Editing a minibinder against a DUF1877 family protein

The target is a DUF1877 family protein from Thiotrichales.

Target sequence: MSLGGDFYALSDQQLEDLLDGALGLAFLYNELDERPRECYSGAEQAWYELTQILGSAMSDYSEQTDAIPEMSQYTWANDVPRLAAELAQMDEADIESRYNSDEMETDLATLKGYIQAVVSFYQRAAQKGDAVLFRVT

Starting binder sequence: QLSAEDEEALRRMNSWDARVYRLMMRKLRELEAMLEQGGLSDEEEEEIEEDADWLRRMLRRMERRFNQ

Predicted starting complex, target first:
């Protein structure tokens, strides 16, 4: 699978350590094997279409980096609650209005499933005081 | 190396979309190089072709959207 998108909940310290190289990428994979699934959400190949529906909130609360390859966005713990709240305001009509059947290959029902999972994921991250890393591989 | 048409599309994109576009172009070139180099099983070649086709479709849609 060539390009996929993954969301990780982690502490600000862990995020800093990934950004400066003190933690290697293996940390992300090992944490998935040993942590509750609530610290992760996967978008598989729907990742780009998902971010198009999530909209400007992602860029408004996130920084972009190539330091965590192939490319990543991240949101510091202090900003995650505001991002989570903004995503939670998106209702089914908002999702349907943002969906573009002419430009999206993933069907709407499948995208709604990914959206619900990511929205719930951000709410859990906010409750735990975690940062979020969105990584495209 | 980007064409003038590709550079015009990039100018209309936000920074995230531009990063995505460049990444998809790079991955497509990598997959095409793997196919040309050879040494792949039939199953591996089929998977790479499917991935490359997906990337080509996504890139065309991005170019169309941002050149409007």
């Amino acid at each position: 699978m060539s390009l996929g998108g993954d969301f990780y909940a982690l502490s600000d310290q862990q995020l800093e350590d990934l950004l400066d190289g003190a933690l290697g990428l293996a940390f992300l994979y090992n944490e998935l094997d040993e942590r509750p699934r609530e610290c992760y959400s996967g978008a598989e190949q729907a990742w780009y279409e998902l971010t198009q529906i999530l909209g400007s909130a992602m860029s408004d609360y996130s920084e972009q980096t190539d330091a965590i390859p192939e490319m990543s966005q991240y949101t510091w713990a202090n900003d995650v609650p505001r991002l989570a709240a903004e995503l939670a305001q998106m209702d089914e009509a908002d999702i349907e209005s943002r969906y573009n059947s002419d430009e999206m290959e993933t069907d709407l029902a499948t995208l709604k499933g990914y959206i619900q999972a990511v929205v719930s994921f951000y709410q859990r991250a906010a409750q735990k005081g975690d940062a979020v890393l969105f990584r495209v591989t | 190396q980007l064409s003038a048409e590709d550079e015009e599309a990039l100018r209309r994109m936000n920074s995230w979309d531009a990063r995505v576009y460049r990444l998809m172009m790079r991955k497509l070139r990598e997959l095409e190089a793997m196919l040309e180099q050879g040494g792949l099983s039939d199953e591996e070649e089929e998977e790479i072709e499917e991935d490359a086709d997906w990337l080509r479709r996504m890139l065309r849609r991005m170019e169309r959207r941002f050149n409007q």

Every structure and binding outcome here is computed, and none is measured.

The first candidate carries the binder edits p.Ser15Thr and p.Leu23Ile in helix 2 and p.Arg57Lys in helix 3. It is predicted to bind about as well as the start. Thr15 loses a hydrogen bond to target Gln64, Ile23 loses target Val136, and Lys57 loses the salt bridge to target Glu105, although new contacts elsewhere may compensate. Only improvements are carried forward, so the start remains the working design.

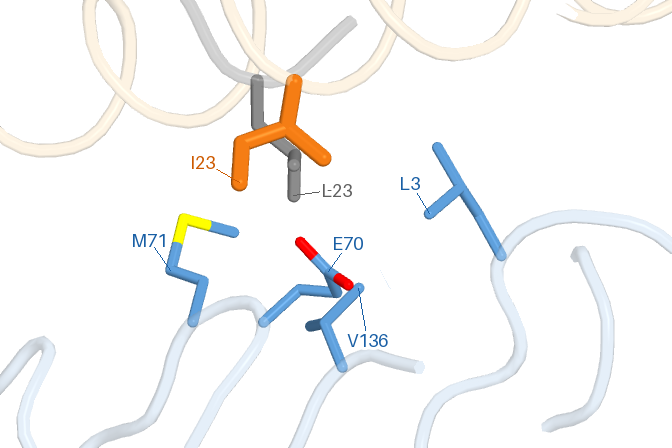
The edit p.Leu23Ile, with the old side chain gray, the new one orange, and target Leu3, Glu70, Met71 and Val136 blue. Throughout, dashed lines are the polar contacts of just the one model drawn; the text goes by what most predictions agree on, which may be fewer bonds.

Combining p.Arg19Lys, p.Val20Ile and p.Arg26Gln in helix 2 yields a far weaker predicted grip. The original arginines form salt bridges with target Asp66 and Glu70, while the valine rests against target Trp47, Tyr48 and Met71. This candidate cannot be placed reliably, so its contacts offer no explanation.

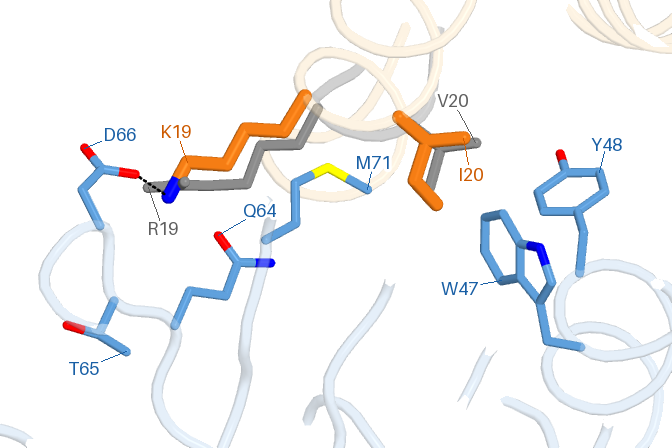
The edits p.Arg19Lys and p.Val20Ile, with target Trp47, Tyr48, Gln64 and Asp66.

Following p.Met24Phe in helix 2, computed affinity is roughly maintained. The ring keeps methionine's contact with target Trp47 and adds target Leu3, but binder Arg65 loses its salt bridge to target Glu103. The changes may cancel out, and methionine stays.

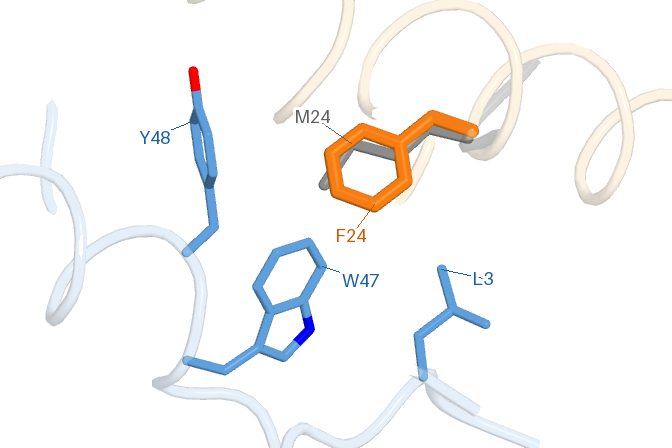
The edit p.Met24Phe, with target Leu3, Trp47 and Tyr48.

With p.Arg19Ala, p.Arg57Gln and p.Phe66Met in place, the binder is expected to bind worse. Ala19 still touches target Met71 but cannot bond to target Gln64 or Asp66, and neutral Gln57 gives up the salt bridge to target Glu105. Binder position 66 makes no lasting contact either way, so the arginines are the likelier losses.

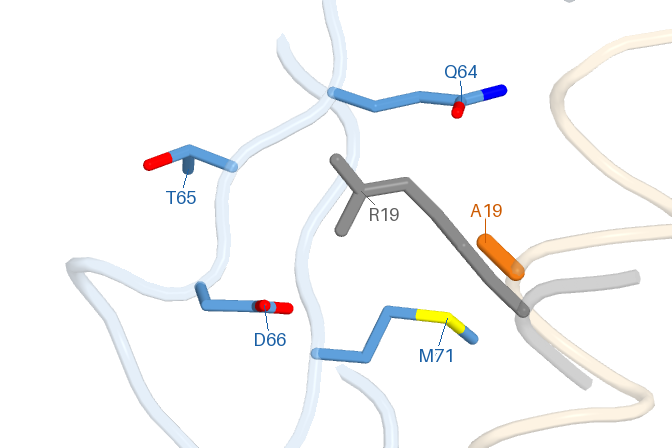
The edit p.Arg19Ala, with target Gln64, Asp66 and Met71.

Together, p.Leu23Ile, p.Leu55Phe and p.Arg61Val loosen the modelled grip. In the working design, Leu55 only grazes target Leu3, whereas Arg61 bonds to target Glu103 and Glu105. Removing a positive charge from that acidic loop could be costly, but no dependable pose emerges to support the idea.

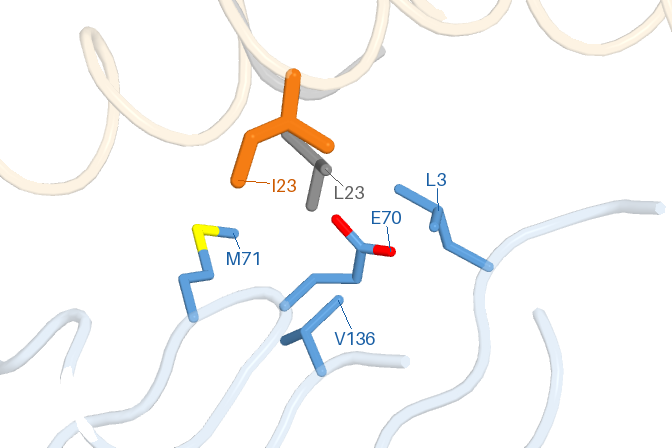
The edit p.Leu23Ile, with target Leu3, Glu70, Met71 and Val136.

After p.Val20Phe, p.Leu23Phe and p.Leu55Gln, predicted affinity decreases. Both rings keep their predecessors' partners, and Gln55 reaches target Leu3. However, binder Ser15 loses its bond to target Gln64, and binder Trp16 trades target Met71 and Ser72 for Ser59 and Ser62, suggesting that the added bulk unsettles helix 2.

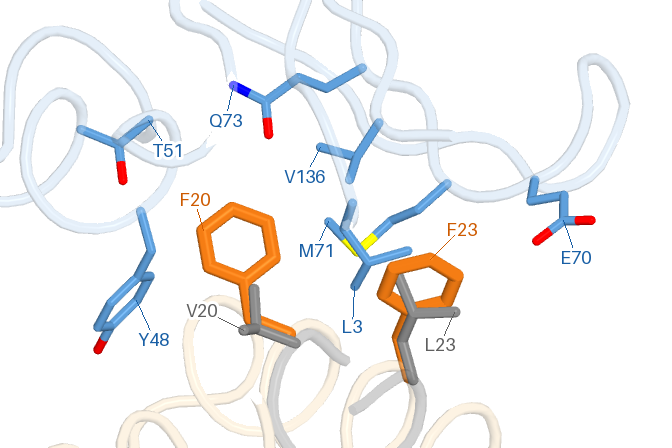
The edits p.Leu23Phe and p.Val20Phe, with target Leu3, Tyr48, Met71 and Val136.

A candidate bearing p.Arg26Ala, p.Asp51Asn and p.Arg65Tyr is predicted to bind worse. Ala26 abandons the salt bridge to target Glu70, Asn51 loses a hydrogen bond to the target's Ser2 backbone, and Tyr65 loses bonds to target Tyr48 and Glu103. Any of these polar losses could matter.

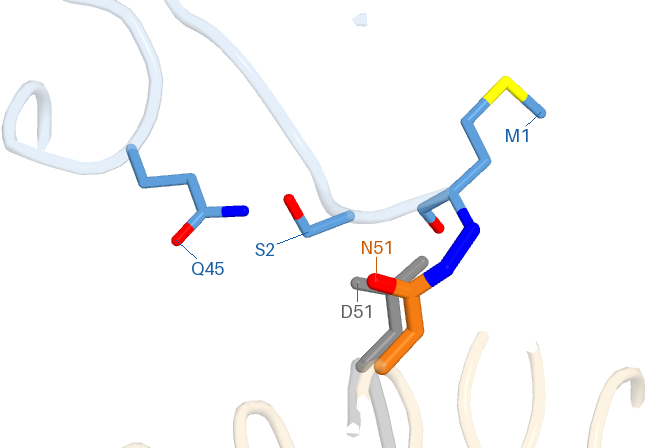
The edit p.Asp51Asn, with target Met1, Ser2 and Gln45.

The edit p.Met24Trp yields a firmer predicted grip. Where methionine meets only target Trp47, the broad indole also reaches target Tyr48, plausibly covering this aromatic patch better. Binder Arg19 gains a hydrogen bond to the target backbone at Thr65, as binder Lys27 does at Ser2 and Thr137. This candidate becomes the working design.

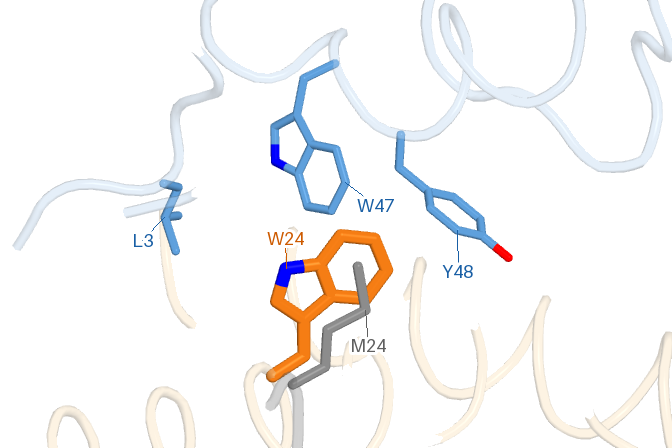
The edit p.Met24Trp, with target Leu3, Trp47 and Tyr48.

Following p.Gln1Ser, p.Trp24Phe and p.Asp51Glu, computed affinity falls. Phe24 exchanges target Tyr48 for Leu3, Glu51 moves from target Leu3 to Met1 and Ser2, and the binder's first residue stays clear of the interface. Losing the Tyr48 contact may undo the previous gain, although the edits are not separated here.

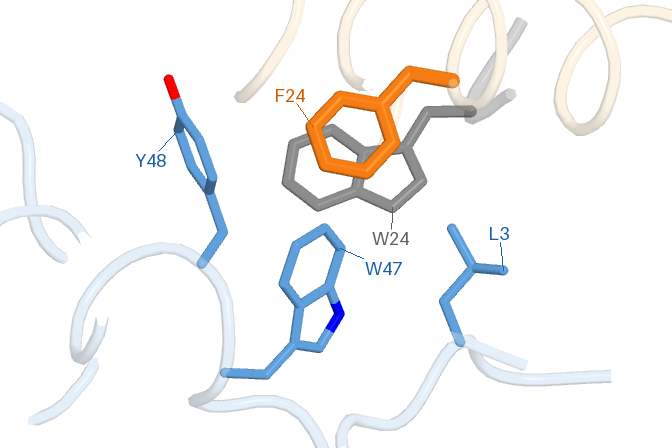
The edit p.Trp24Phe, with target Leu3, Trp47 and Tyr48.

With p.Asp17Glu, p.Arg19Lys and p.Arg57Gly, the binder is expected to bind far worse. The longer Glu17 loses the hydrogen bond to target Tyr48. Lys19 preserves the salt bridge to target Asp66 but not arginine's bonds to target Gln64 and Thr65. Gly57 forfeits the pairing with target Glu105 and may also destabilize helix 3.

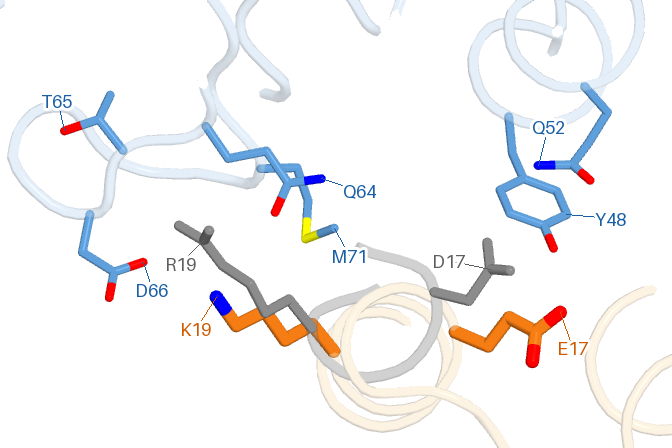
The edits p.Arg19Lys and p.Asp17Glu, with target Tyr48, Gln52, Gln64 and Asp66.

Introducing p.Leu23Tyr, p.Lys27Gln and p.Arg61Lys weakens the modelled grip. Tyr23 adds target Val136 and Lys61 retains the salt bridge to target Glu105, but Gln27 lets go of target Met1, Ser2, Leu3 and Thr137. Releasing both ends of the target chain is a plausible cause.

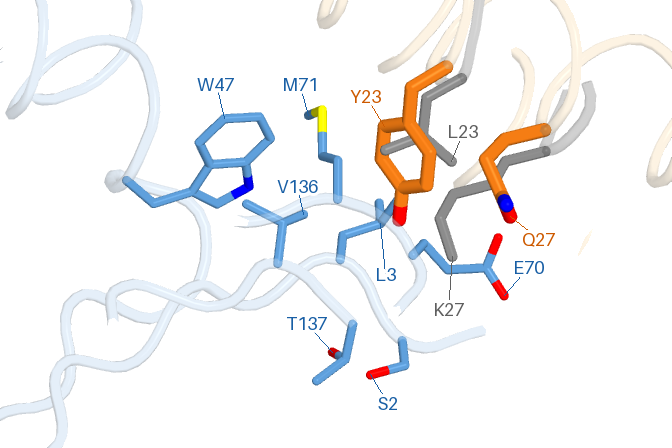
The edits p.Leu23Tyr and p.Lys27Gln, with target Ser2, Leu3, Met71 and Thr137.

After p.Val20Ala, p.Trp24Phe and p.Arg61Lys, predicted affinity increases. Ala20 keeps valine's partners, Phe24 now spans target Leu3, Trp47 and Tyr48, and Lys61 adds a bond to the target's Met104 backbone while still pairing with Glu105. Binder Trp16 also gains a hydrogen bond to target Thr51. The smaller alanine may let neighbouring rings settle, and all three edits enter the working design.

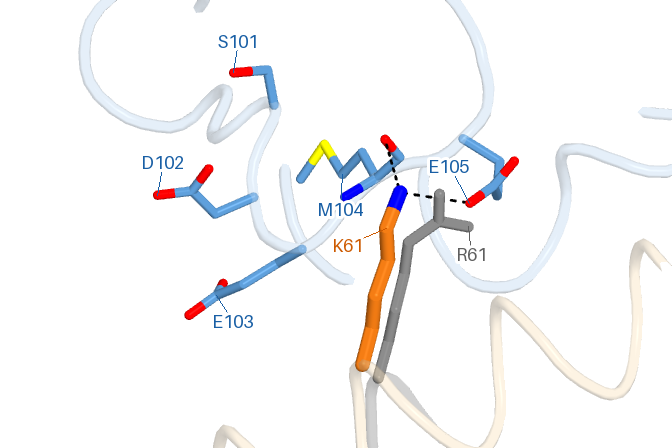
The edit p.Arg61Lys, with target Asp102, Glu103, Met104 and Glu105.

A candidate with p.Ser15Val, p.Arg19Phe and p.Lys61Tyr is predicted to bind far worse. Hydrogen bonds to target Gln64 and salt bridges to target Asp66 and Glu105 disappear. The new rings find surfaces to lie on, but the binder shifts and its Trp16 leaves target Gln64 and Met71. Nonpolar contact apparently cannot replace these polar anchors.

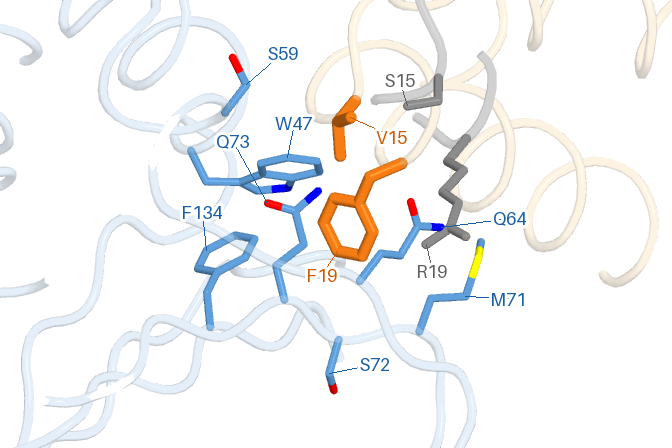
The edits p.Arg19Phe and p.Ser15Val, with target Gln64, Met71, Gln73 and Phe134.

Combining p.Leu23Trp, p.Arg26Gln and p.Asp51Glu gives a less firm computed grip. Trp23 reaches target Trp47 and Thr137, but binder Ala20 loses target Met71 and binder Phe24 loses target Leu3, which suggests crowding. Gln26 drops the salt bridge to target Glu70, which now lies near the like-charged binder Glu30. Glu51 switches from target Met1 to Leu3.

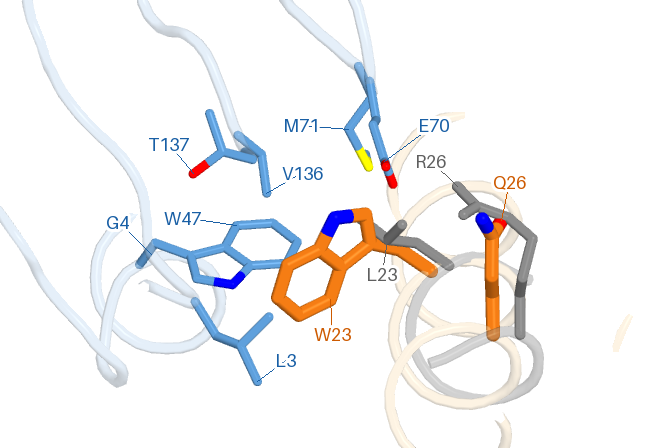
The edits p.Leu23Trp and p.Arg26Gln, with target Leu3, Trp47, Glu70 and Met71.

Following p.Gln1Ser, p.Arg11Ala and p.Asp51Glu, modelled affinity rises. Binder positions 1 and 11 have no persistent target contact before or after. Whereas Asp51 touches only target Met1, the longer glutamate also bonds to the target's Ser2 backbone. That reach may help, though indirect effects of the other edits remain possible. All three are carried forward.

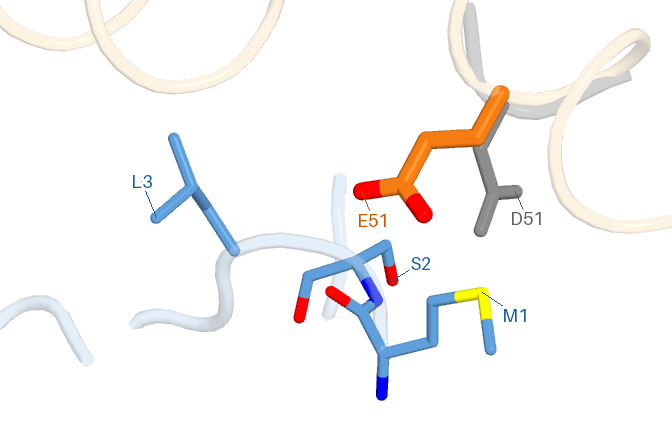
The edit p.Asp51Glu, with target Met1, Ser2 and Leu3.

With p.Ala20Val alone, the binder is expected to bind worse. Both side chains touch target Trp47, Tyr48 and Met71, but with valine, binder Trp16 loses its contact and hydrogen bond with target Thr51. This supports the inference that alanine leaves room for the tryptophan one helical turn away.

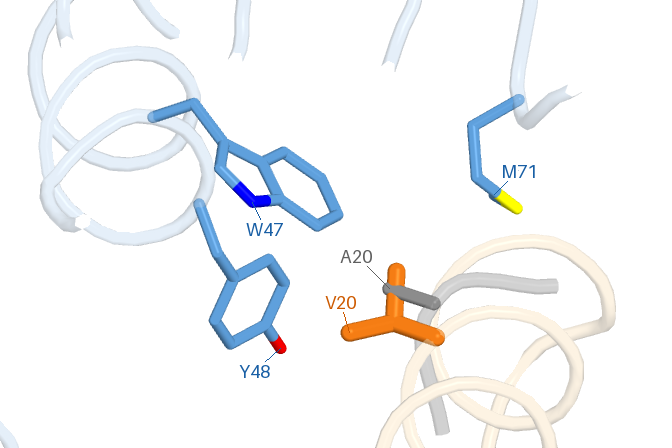
The edit p.Ala20Val, with target Trp47, Tyr48 and Met71.

The edit p.Arg19Thr yields a weaker predicted grip. Short, neutral threonine keeps the contact with target Met71 but loses the bonds to target Gln64, Thr65 and Asp66. Arginine's reach and charged tip therefore seem important, and the working design keeps it.

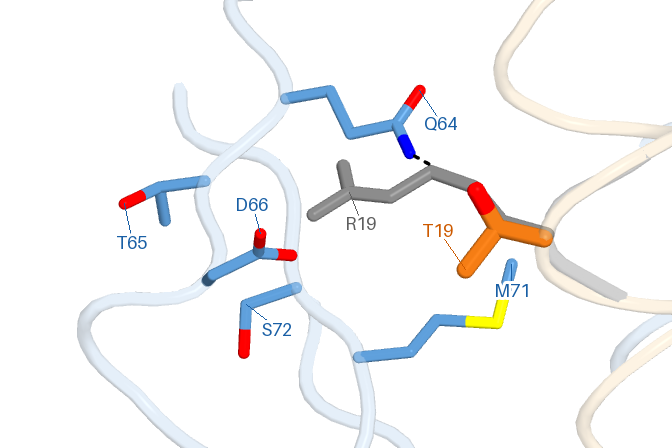
The edit p.Arg19Thr, with target Gln64, Thr65, Asp66 and Met71.

The best design overall carries p.Gln1Ser, p.Arg11Ala, p.Val20Ala, p.Met24Phe, p.Asp51Glu and p.Arg61Lys. It has a confidently modelled interface and is predicted to bind far better than the start.

Final binder sequence: SLSAEDEEALARMNSWDARAYRLFMRKLRELEAMLEQGGLSDEEEEEIEEEADWLRRMLRKMERRFNQ

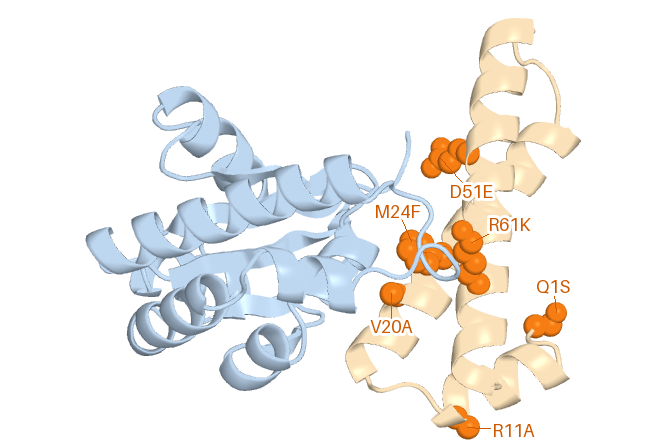
The final complex, with the target pale blue, the binder pale orange, and side chains that differ from the start as orange spheres.

For this target, the predictions favor a closely fitted hydrophobic face on binder helix 2. Trp16, never edited, lies against target Trp47, Thr51, Met71 and Phe134. Beside it, the binder does best with small Ala20, medium-sized Leu23 and an aromatic residue at 24 that reaches both target Trp47 and Tyr48.

Around that face, they favor polar side chains with matching charge and reach. Binder Arg19 has the clearest support, tying together target Gln64, Thr65 and Asp66. Evidence from grouped edits also favors binder Ser15 and Asp17 for hydrogen bonds, Arg26 opposite target Glu70, and binder Lys27 and Glu51 along the target's N-terminal backbone. On helix 3, the positively charged Arg57, Lys61 and Arg65 complement target Glu103 and Glu105.

The predictions argue against enlarging binder position 20, replacing Arg19 even with lysine, or removing positive charge opposite the target's acidic loops. Aromatic residues at binder position 23 also look unpromising, although they appear only alongside other edits.